Scientist: The target is a LuxR family transcriptional regulator from Alphaproteobacteria: MIIDSHCHLNMKDFNGDLTNIISNAKRNSIGGMLTISTKIDEFKSISNIAKNNENIWYSLGIHPHNVDQSINDIENVVEKYSEDKKFIGIGETGLDYFYKNTNKNLQIQSFIKHIQLSRDTNLPIIVHTREADKDTIRILKNEYNKKPFKGLIHCFTATQELANEVLKLGFFISISGIITFKNAEPLRKVVKSIPKERLLIETDAPYLSPVPLRGKRNEPANVIHTANYLASLLNIPQNDLYEQTTRNFFNLFSKAEFIK

The starting nanobody is: QWQLVESGGGLVQAGGSLRLSCTASGFRFSYYAEGWYRQTAGNEREWVAFIDEFGGTKYADSVKGRFTISRDNAKNTVYLQMNSLKPEDTAVYYCATFDAFSSSYNFDVLYWGQGTPVTVSS

In silico complex, binder last:
């Protein structure tokens, strides 16, 4: 059994096809999926997808690209979902400094507010970071020292330094189809250094189709290609990787209940 | 098969403007980042501008404030609006598709267009 720890099932790319996508994933040994919000407007649709499907969970958060005034309301909005057993994570949140026009201060304020939500809800934080490793490390360490919390770095493409520092905080690191890409050798070197007990796998569907499916719409069923590549990269049997990443998922997302 | 087809190049006087277009086919255009490179004779291709799948943009220092990259996912097309052109902008301009993963340092291009020549006369 394999868990896709990060996908976006509410995207328009899946309109009219979502039932088939979910069925195909289950036929291909994908036993569960975590679907991720990126803004408040998505909360209702993403929670409904999880409600209507066994072993689909969701997270609530505001992606750094979407930060705006609505961050001031996030606690009240998230509280409306507090009793839902399928609400298991805080995110996607974090920092993205790739573009010069980003409002870094607002992203930092939002990231810290999501960390506070993670503490208050006792749910793991799901962190995005791109060209922001130093601030990501600094903020995670400072906030952890105030009061510990759990989390992961999603779609890891960051430095060895970021990997080392978040592992010291007990964080998990999630691996997307990028590790299969022709140009990803620097990433593969860092990933080899990560203890298997800290690894998750994801699609980030509909994005980032792994080899051999480059150029096509990604879907949760395709996480098997990433899993098999990662097992080969780490020189362990495929089934051992499947079991390890599945155990890691439920260790981190302890609220999640799997229905056989 | 993947294709990128550039158009809009030509001869323009310094201070003038051109708009380049690049139309993609054979892949899910909206899932990939796009960019423009340029090349003068005897030199390697030089990165000019980048736009990711969400519309975020990045520019080389030599073109900031003069060039604007944009995309229309419905038309599978990326554009480069080039204003205040200088003789130094004379080059063959190439459209490129690449993974956003390479954003940290190395923009490894997955696929190149054929190029469209731009000449800026003084």
């Amino acid at each position: 059994m394999i868990i896709d720890s990060h996908c976006h099932l509410n995207m328009k790319d899946f309109n009219g096809d979502l039932t088939n996508i979910i069925s195909n994933a289950k036929r291909n040994s994908i036993g569960g999926m975590l679907t991720i919000s990126t803004k408040i407007d998505e909360f209702k649709s993403i929670s409904n997808i999880a409600k209507n499907n066994e072993n689909i969970w969701y997270s609530l958060g505001i992606h750094p690209h979407n930060v705006d005034q609505s961050i001031n309301d996030i606690e009240n909005v998230v509280e409306k979902y507090s009793e839902d057993k399928k609400f298991i994570g805080i995110g996607e949140t974090g920092l993205d400094y790739f573009y010069k026009n980003t409002n870094k201060n607002l992203q930092i304020q939002s990231f810290i507010k999501h960390i506070q939500l993670s503490r208050d809800t006792n749910l793991p934080i799901i962190v995005h970071t791109r060209e922001a490793d130093k601030d990501t490390i600094r903020i995670l360490k400072n906030e952890y020292n105030k009061k510990p919390f759990k989390g992961l770095i999603h779609c890891f493409t960051a430095t060895q330094e970021l990997a080392n520092e978040v592992l010291k905080l007990g964080f998990f690191i999630s691996i997307s189809g990028i590790i299969t890409f022709k140009n990803a050798e620097p990433l593969r070197k860092v990933v080899k250094s990560i203890p298997k007990e800290r690894l998750l796998i994801e699609t980030d569907a509909p994005y980032l189709s792994p080899v051999p499916l480059r150029g096509k719409r990604n879907e949760p069923a395709n996480v098997i290609h990433t899993a098999n590549y990662l097992a080969s990269l780490l020189n362990i049997p495929q089934n051992d990787l499947y079991e390890q990443t599945t155990r890691n998922f439920f260790n981190l997302f302890s609220k999640a209940e799997f229905i056989k | 098969q993947w294709q990128l087809v550039e158009s809009g190049g030509g001869l323009v006087q310094a201070g003038g403007s051109l708009r380049l277009s690049c139309t993609a086919s054979g892949f899910r255009f909206s899932y990939y980042a796009e960019g423009w490179y340029r090349q003068t004779a005897g030199n390697e291709r030089e990165w000019v501008a980048f736009i990711d799948e969400f519309g975020g943009t990045k520019y080389a220092d030599s073109v900031k404030g003069r060039f604007t990259i944009s995309r229309d996912n419905a038309k599978n097309t990326v554009y480069l609006q080039m204003n205040s052109l200088k003789p130094e902008d004379t080059a063959v301009y190439y459209c490129a598709t690449f993974d956003a993963f390479s954003s940290s340092y190395n923009f490894d291009v997955l696929y190149w267009g054929q190029g469209t020549p731009v000449t800026v006369s003084s």

Colleague: Every structure and effect on binding here is predicted by computation, not measured.

Scientist: Numbering each chain sequentially, what do the binder mutations R28->Y in CDR1 and S104->E and L110->D in CDR3 do?

Colleague: Computed binding holds level, so the parent sequence stays. Y28 keeps arginine's backbone hydrogen bond to target G215. D110 gains a salt bridge with target R214, but E104 approaches the target's like-charged D133, perhaps cancelling the benefit.

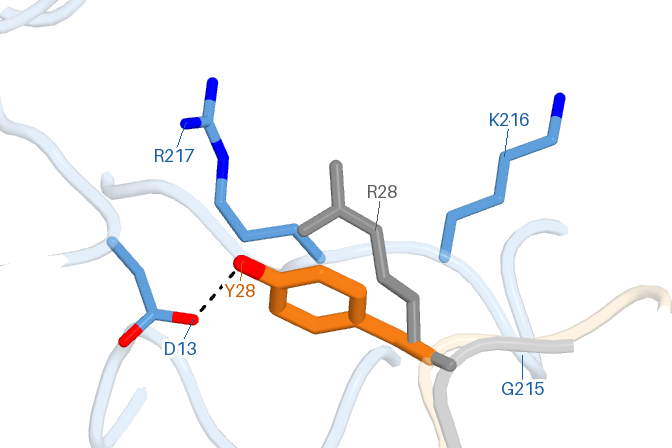
R28->Y beside target G215, K216 and R217, with the old side chain gray, the new orange and target residues blue. These views use one predicted model apiece and draw its polar contacts as dashes; a bond that most other predictions lack is treated as absent in the text.

Scientist: What about F101->W, F107->V and L110->I in CDR3?

Colleague: The modelled interface improves, and this becomes the parent sequence. W101 packs against target T157 and I178 as phenylalanine did, V107 gives up target F98, and position 110 still only grazes target R214. These contacts don't explain the gain.

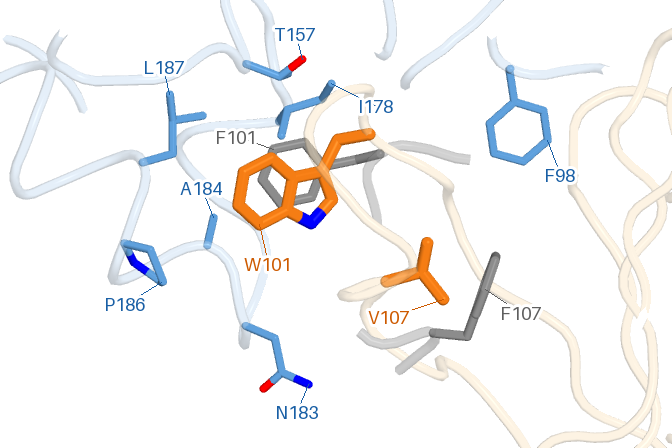
F101->W and F107->V with target F98, T157, I178 and N183.

Scientist: And R28->T and Y31->I in CDR1, with A100->L in CDR3?

Colleague: Computed binding goes up sharply, and all three carry forward. T28 adds a hydrogen bond to the backbone of target R217. I31 loses a hydrogen bond to target D13 but keeps most of tyrosine's packing. L100 reaches target F98, plausibly burying hydrophobic surface that alanine couldn't, though no mutation is isolated.

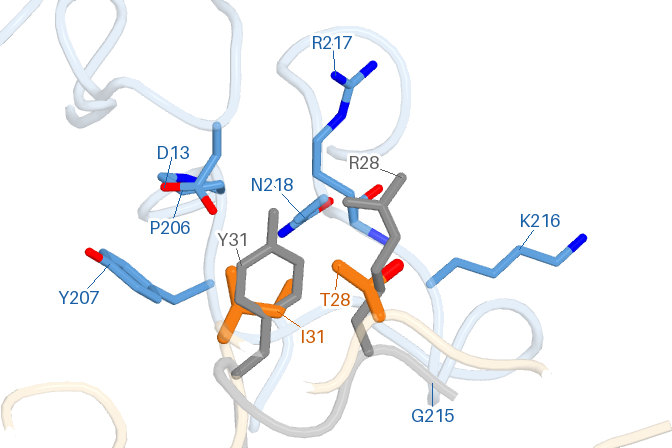
Y31->I and R28->T with target D13, P206, Y207 and R217.

Scientist: How do T28->Q and Y32->D in CDR1 fare?

Colleague: They come out far behind in the prediction. Both positions lose their hydrogen bonds to the target backbone across G215 to R217. Aspartate is probably too short to replace tyrosine against that loop.

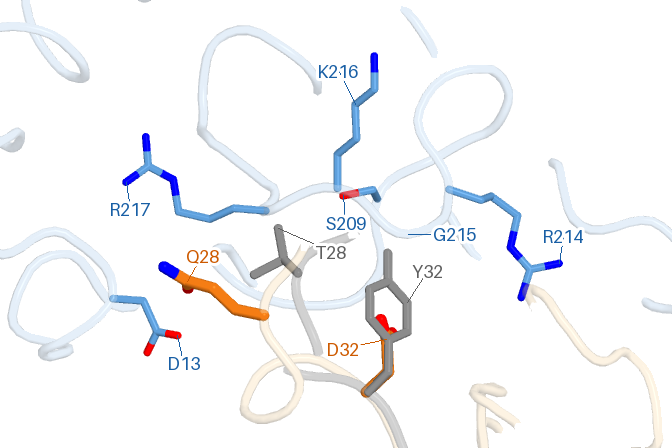
Y32->D and T28->Q near target G215, K216 and R217.

Scientist: Suppose Y32->D comes with G56->V in CDR2 and S103->K in CDR3?

Colleague: Computed binding goes down steeply. The mutant has no reliable placement, so its contacts are unknown. Y32->D is the recurring suspect, although replacing S103 also puts a hydrogen bond to target E131 at risk.

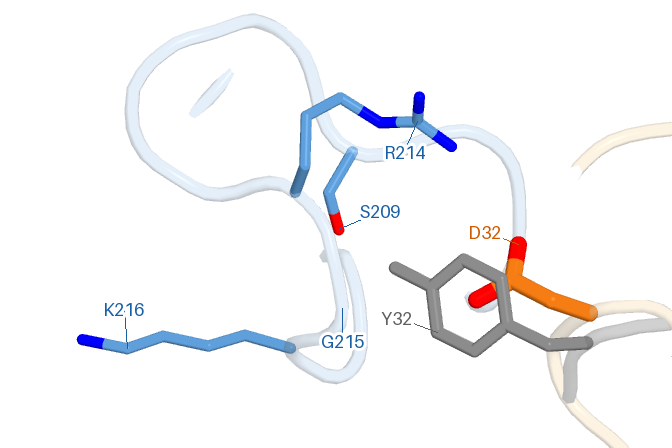
Y32->D with target S209, R214, G215 and K216.

Scientist: What of S103->H, N106->K and Y111->A in CDR3?

Colleague: The prediction is essentially unchanged, and the parent sequence stands. H103 trades the hydrogen bond with target E131 for one to the backbone of target T157, adding packing. A111 loses target G215, so that contact seems dispensable or compensated.

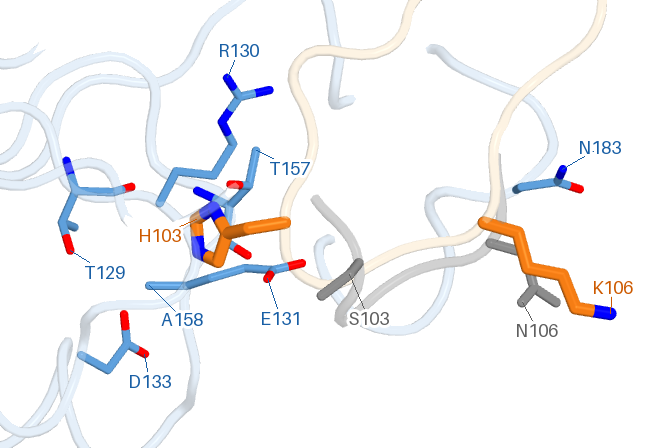
S103->H and N106->K with target E131, T157, A158 and N183.

Scientist: And D99->W, V107->H and Y111->S in the same loop?

Colleague: The modelled interface deteriorates badly. W99 packs against target Y207 and L208 but forfeits aspartate's salt bridge with target R214. H107 loses a backbone hydrogen bond to target N183. S111 leaves target G215, but alanine was tolerated there, so the other losses look more important.

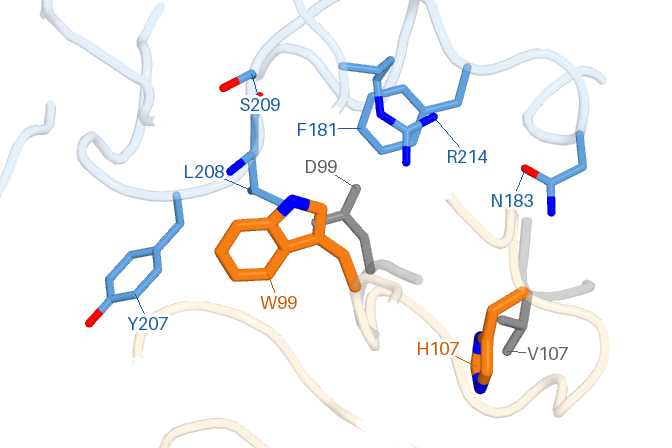
D99->W and V107->H with target N183, Y207, L208 and R214.

Scientist: What happens with G56->L in CDR2, plus Y105->D and N106->D in CDR3?

Colleague: Computed binding hardly moves, so none is kept. L56 settles against target H65 and Y99, while binder D52 loses its packing on that tyrosine, possibly an even trade. D106 adds a backbone hydrogen bond to target N183, and position 105 still has no lasting contact.

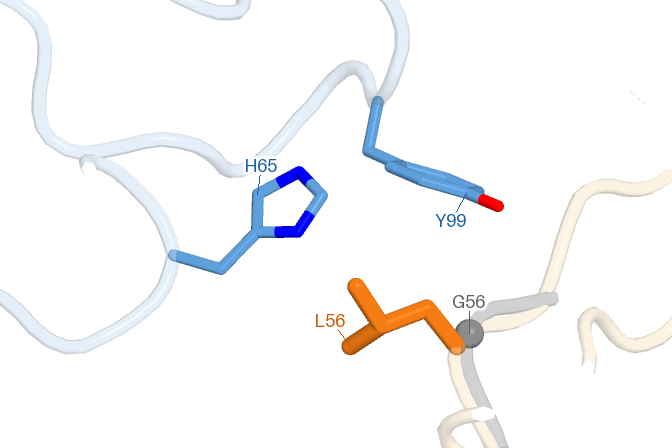
G56->L beside target H65 and Y99.

Scientist: How about D52->N in CDR2, with W101->Y and S102->G in CDR3?

Colleague: That mutant comes out behind in the prediction. N52 retains the contacts with target Y99, but Y101 no longer reaches target A184. G102 gains a backbone hydrogen bond to target R130, while binder S103 loses its bond to target E131. Glycine may loosen the loop, or the missing charge may matter.

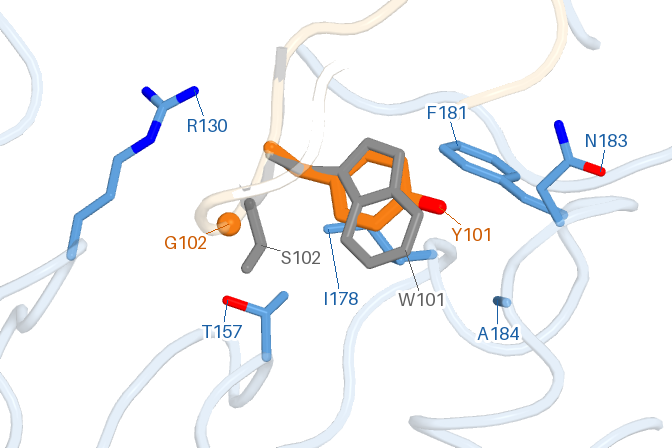
W101->Y and S102->G with target R130, I178, F181 and A184.

Scientist: What do I31->F, F54->Q and V107->P do, one in each CDR?

Colleague: Computed binding goes down a long way. F31 keeps isoleucine's partners, but Q54 loses the aromatic packing on target Y207. P107, lacking an amide hydrogen, drops the backbone bond to target N183. Binder Y32 and S103 each lose a hydrogen bond too, suggesting a wider shift.

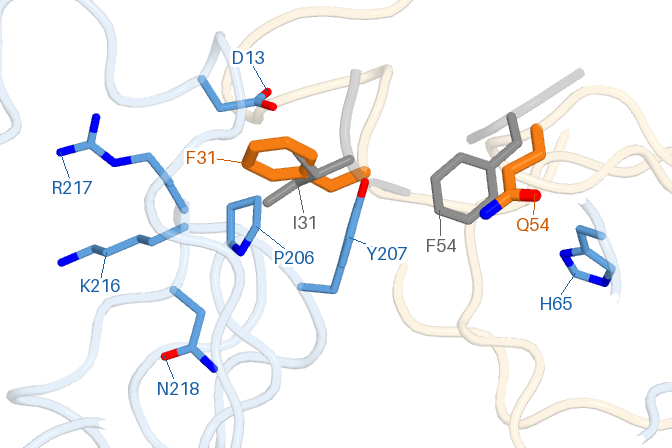
I31->F and F54->Q with target D13, H65, P206 and Y207.

Scientist: And I31->E with W101->H and N106->L?

Colleague: This falls far behind in the prediction, with no dependable binding geometry. In the parent sequence, I31 lies against target D13, P206 and Y207, and W101 against target I178 and F181. Putting an acid beside an acid and a small polar ring on a hydrophobic patch could both hurt.

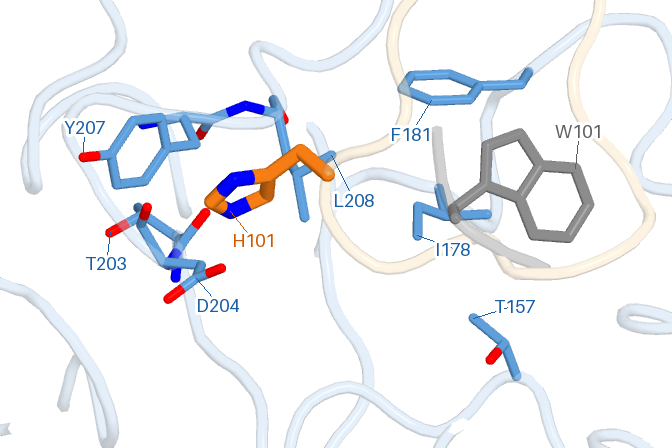
W101->H laid onto the parent sequence's pose, near target T157, I178 and F181.

Scientist: What about V107->D and I110->Q in CDR3?

Colleague: The modelled interface deteriorates. Q110 adds a hydrogen bond to target R214, but D107 loses the backbone bond to target N183. Binder Y32, S103 and D108 also shed hydrogen bonds, which together may outweigh the gain.

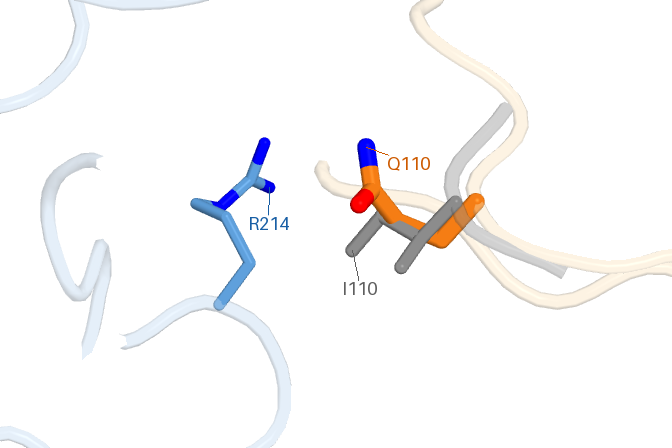
I110->Q beside target R214.

Scientist: And G56->V with K58->V in CDR2?

Colleague: Computed binding goes down. Both valines rest on target Y99, but lysine's contact with target F98 disappears. Since leucine was tolerated at 56, losing the long side chain at 58 is the likelier cause.

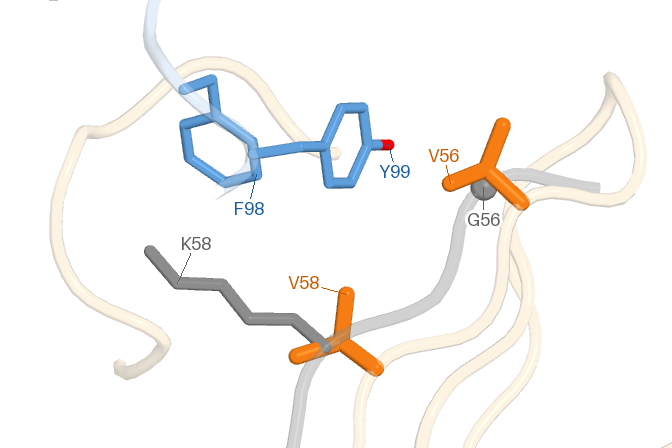
K58->V and G56->V with target F98 and Y99.

Scientist: How does W101->Y fare alongside D108->E in CDR3?

Colleague: It ties in the prediction, leaving the parent sequence in place. Y101 still covers target T157, I178 and F181, and E108 preserves the salt bridge with target R214. Tyrosine alone therefore probably doesn't explain the earlier setback with D52->N and S102->G.

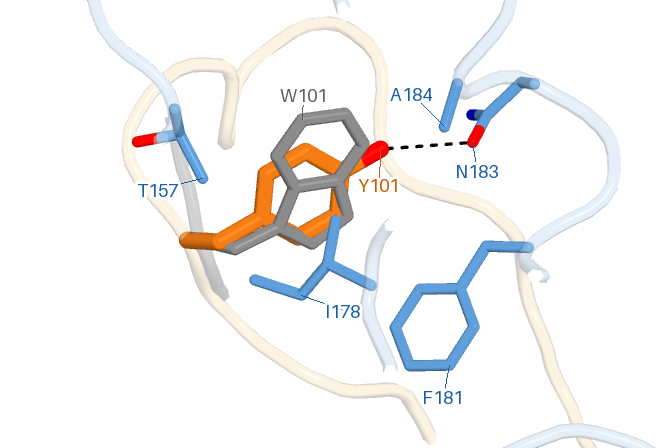
W101->Y with target T157, I178 and F181.

Scientist: What do F27->R and T28->A in CDR1 give?

Colleague: They come out ahead in the prediction and join the parent sequence. R27 makes no stable contact, and A28 exchanges threonine's hydrogen bonds for packing on target K216. Binder Y32 also gains that lysine, while framework W2 hydrogen-bonds to the backbone of target G215. The loop may sit better, though the two effects can't be separated.

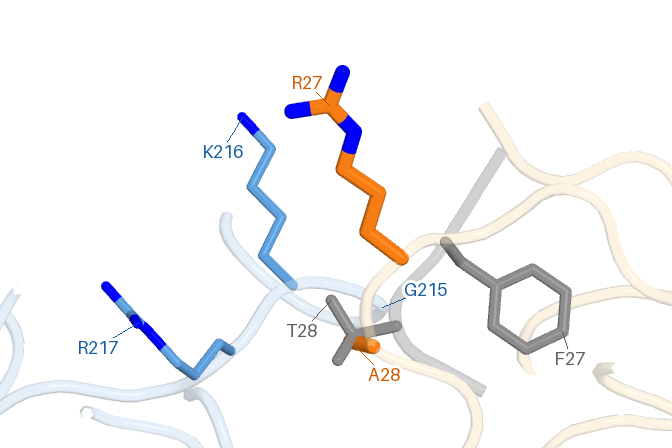
T28->A and F27->R near target G215, K216 and R217.

Scientist: And S102->G, S103->G and D108->E in CDR3?

Colleague: The modelled interface is about as good as before, so these aren't adopted. G103 loses the hydrogen bond to target E131, and E108 loses the salt bridge with target R214. New hydrogen bonds from binder W101 and V107 to target N183 may compensate.

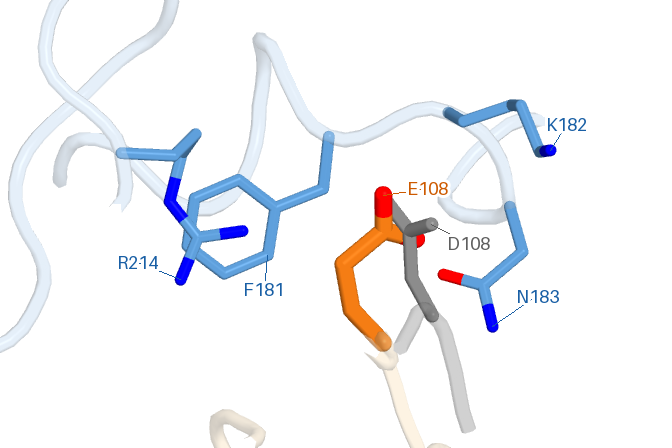
D108->E with target F181, K182, N183 and R214.

Scientist: Which design is best overall?

Colleague: The one carrying F27->R, R28->A, Y31->I, A100->L, F101->W, F107->V and L110->I. Its interface is confidently modelled, and it comes out far ahead of the start in the prediction: QWQLVESGGGLVQAGGSLRLSCTASGRAFSIYAEGWYRQTAGNEREWVAFIDEFGGTKYADSVKGRFTISRDNAKNTVYLQMNSLKPEDTAVYYCATFDLWSSSYNVDVIYWGQGTPVTVSS

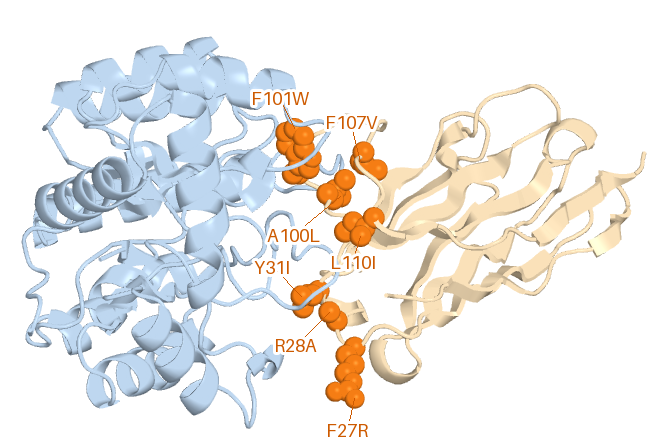
The final complex, with the target pale blue, the binder pale orange and changed side chains as orange spheres.

Scientist: So what does this target want from a binder?

Colleague: The predictions favor hydrophobic packing supported by polar anchors, though grouped mutations make individual roles inferences. In CDR3, that means a large aromatic at 101 against target I178 and F181, leucine at 100 on target F98, and aspartate at 99 paired with target R214. Valine suits 107, while 103, 108 and 111 seem more forgiving.

In CDR1, they favor a small residue at 28, isoleucine at 31, and tyrosine at 32 bonding to the backbone of target G215 and K216. CDR2 does well with phenylalanine at 54 on target Y207 and lysine at 58 along target F98.

They argue against acids at 31 or 32, bulk replacing the charge at 99, and polar replacements such as glutamine at 54 or histidine at 101. An extra hydrogen bond or salt bridge doesn't by itself ensure that computed binding goes up.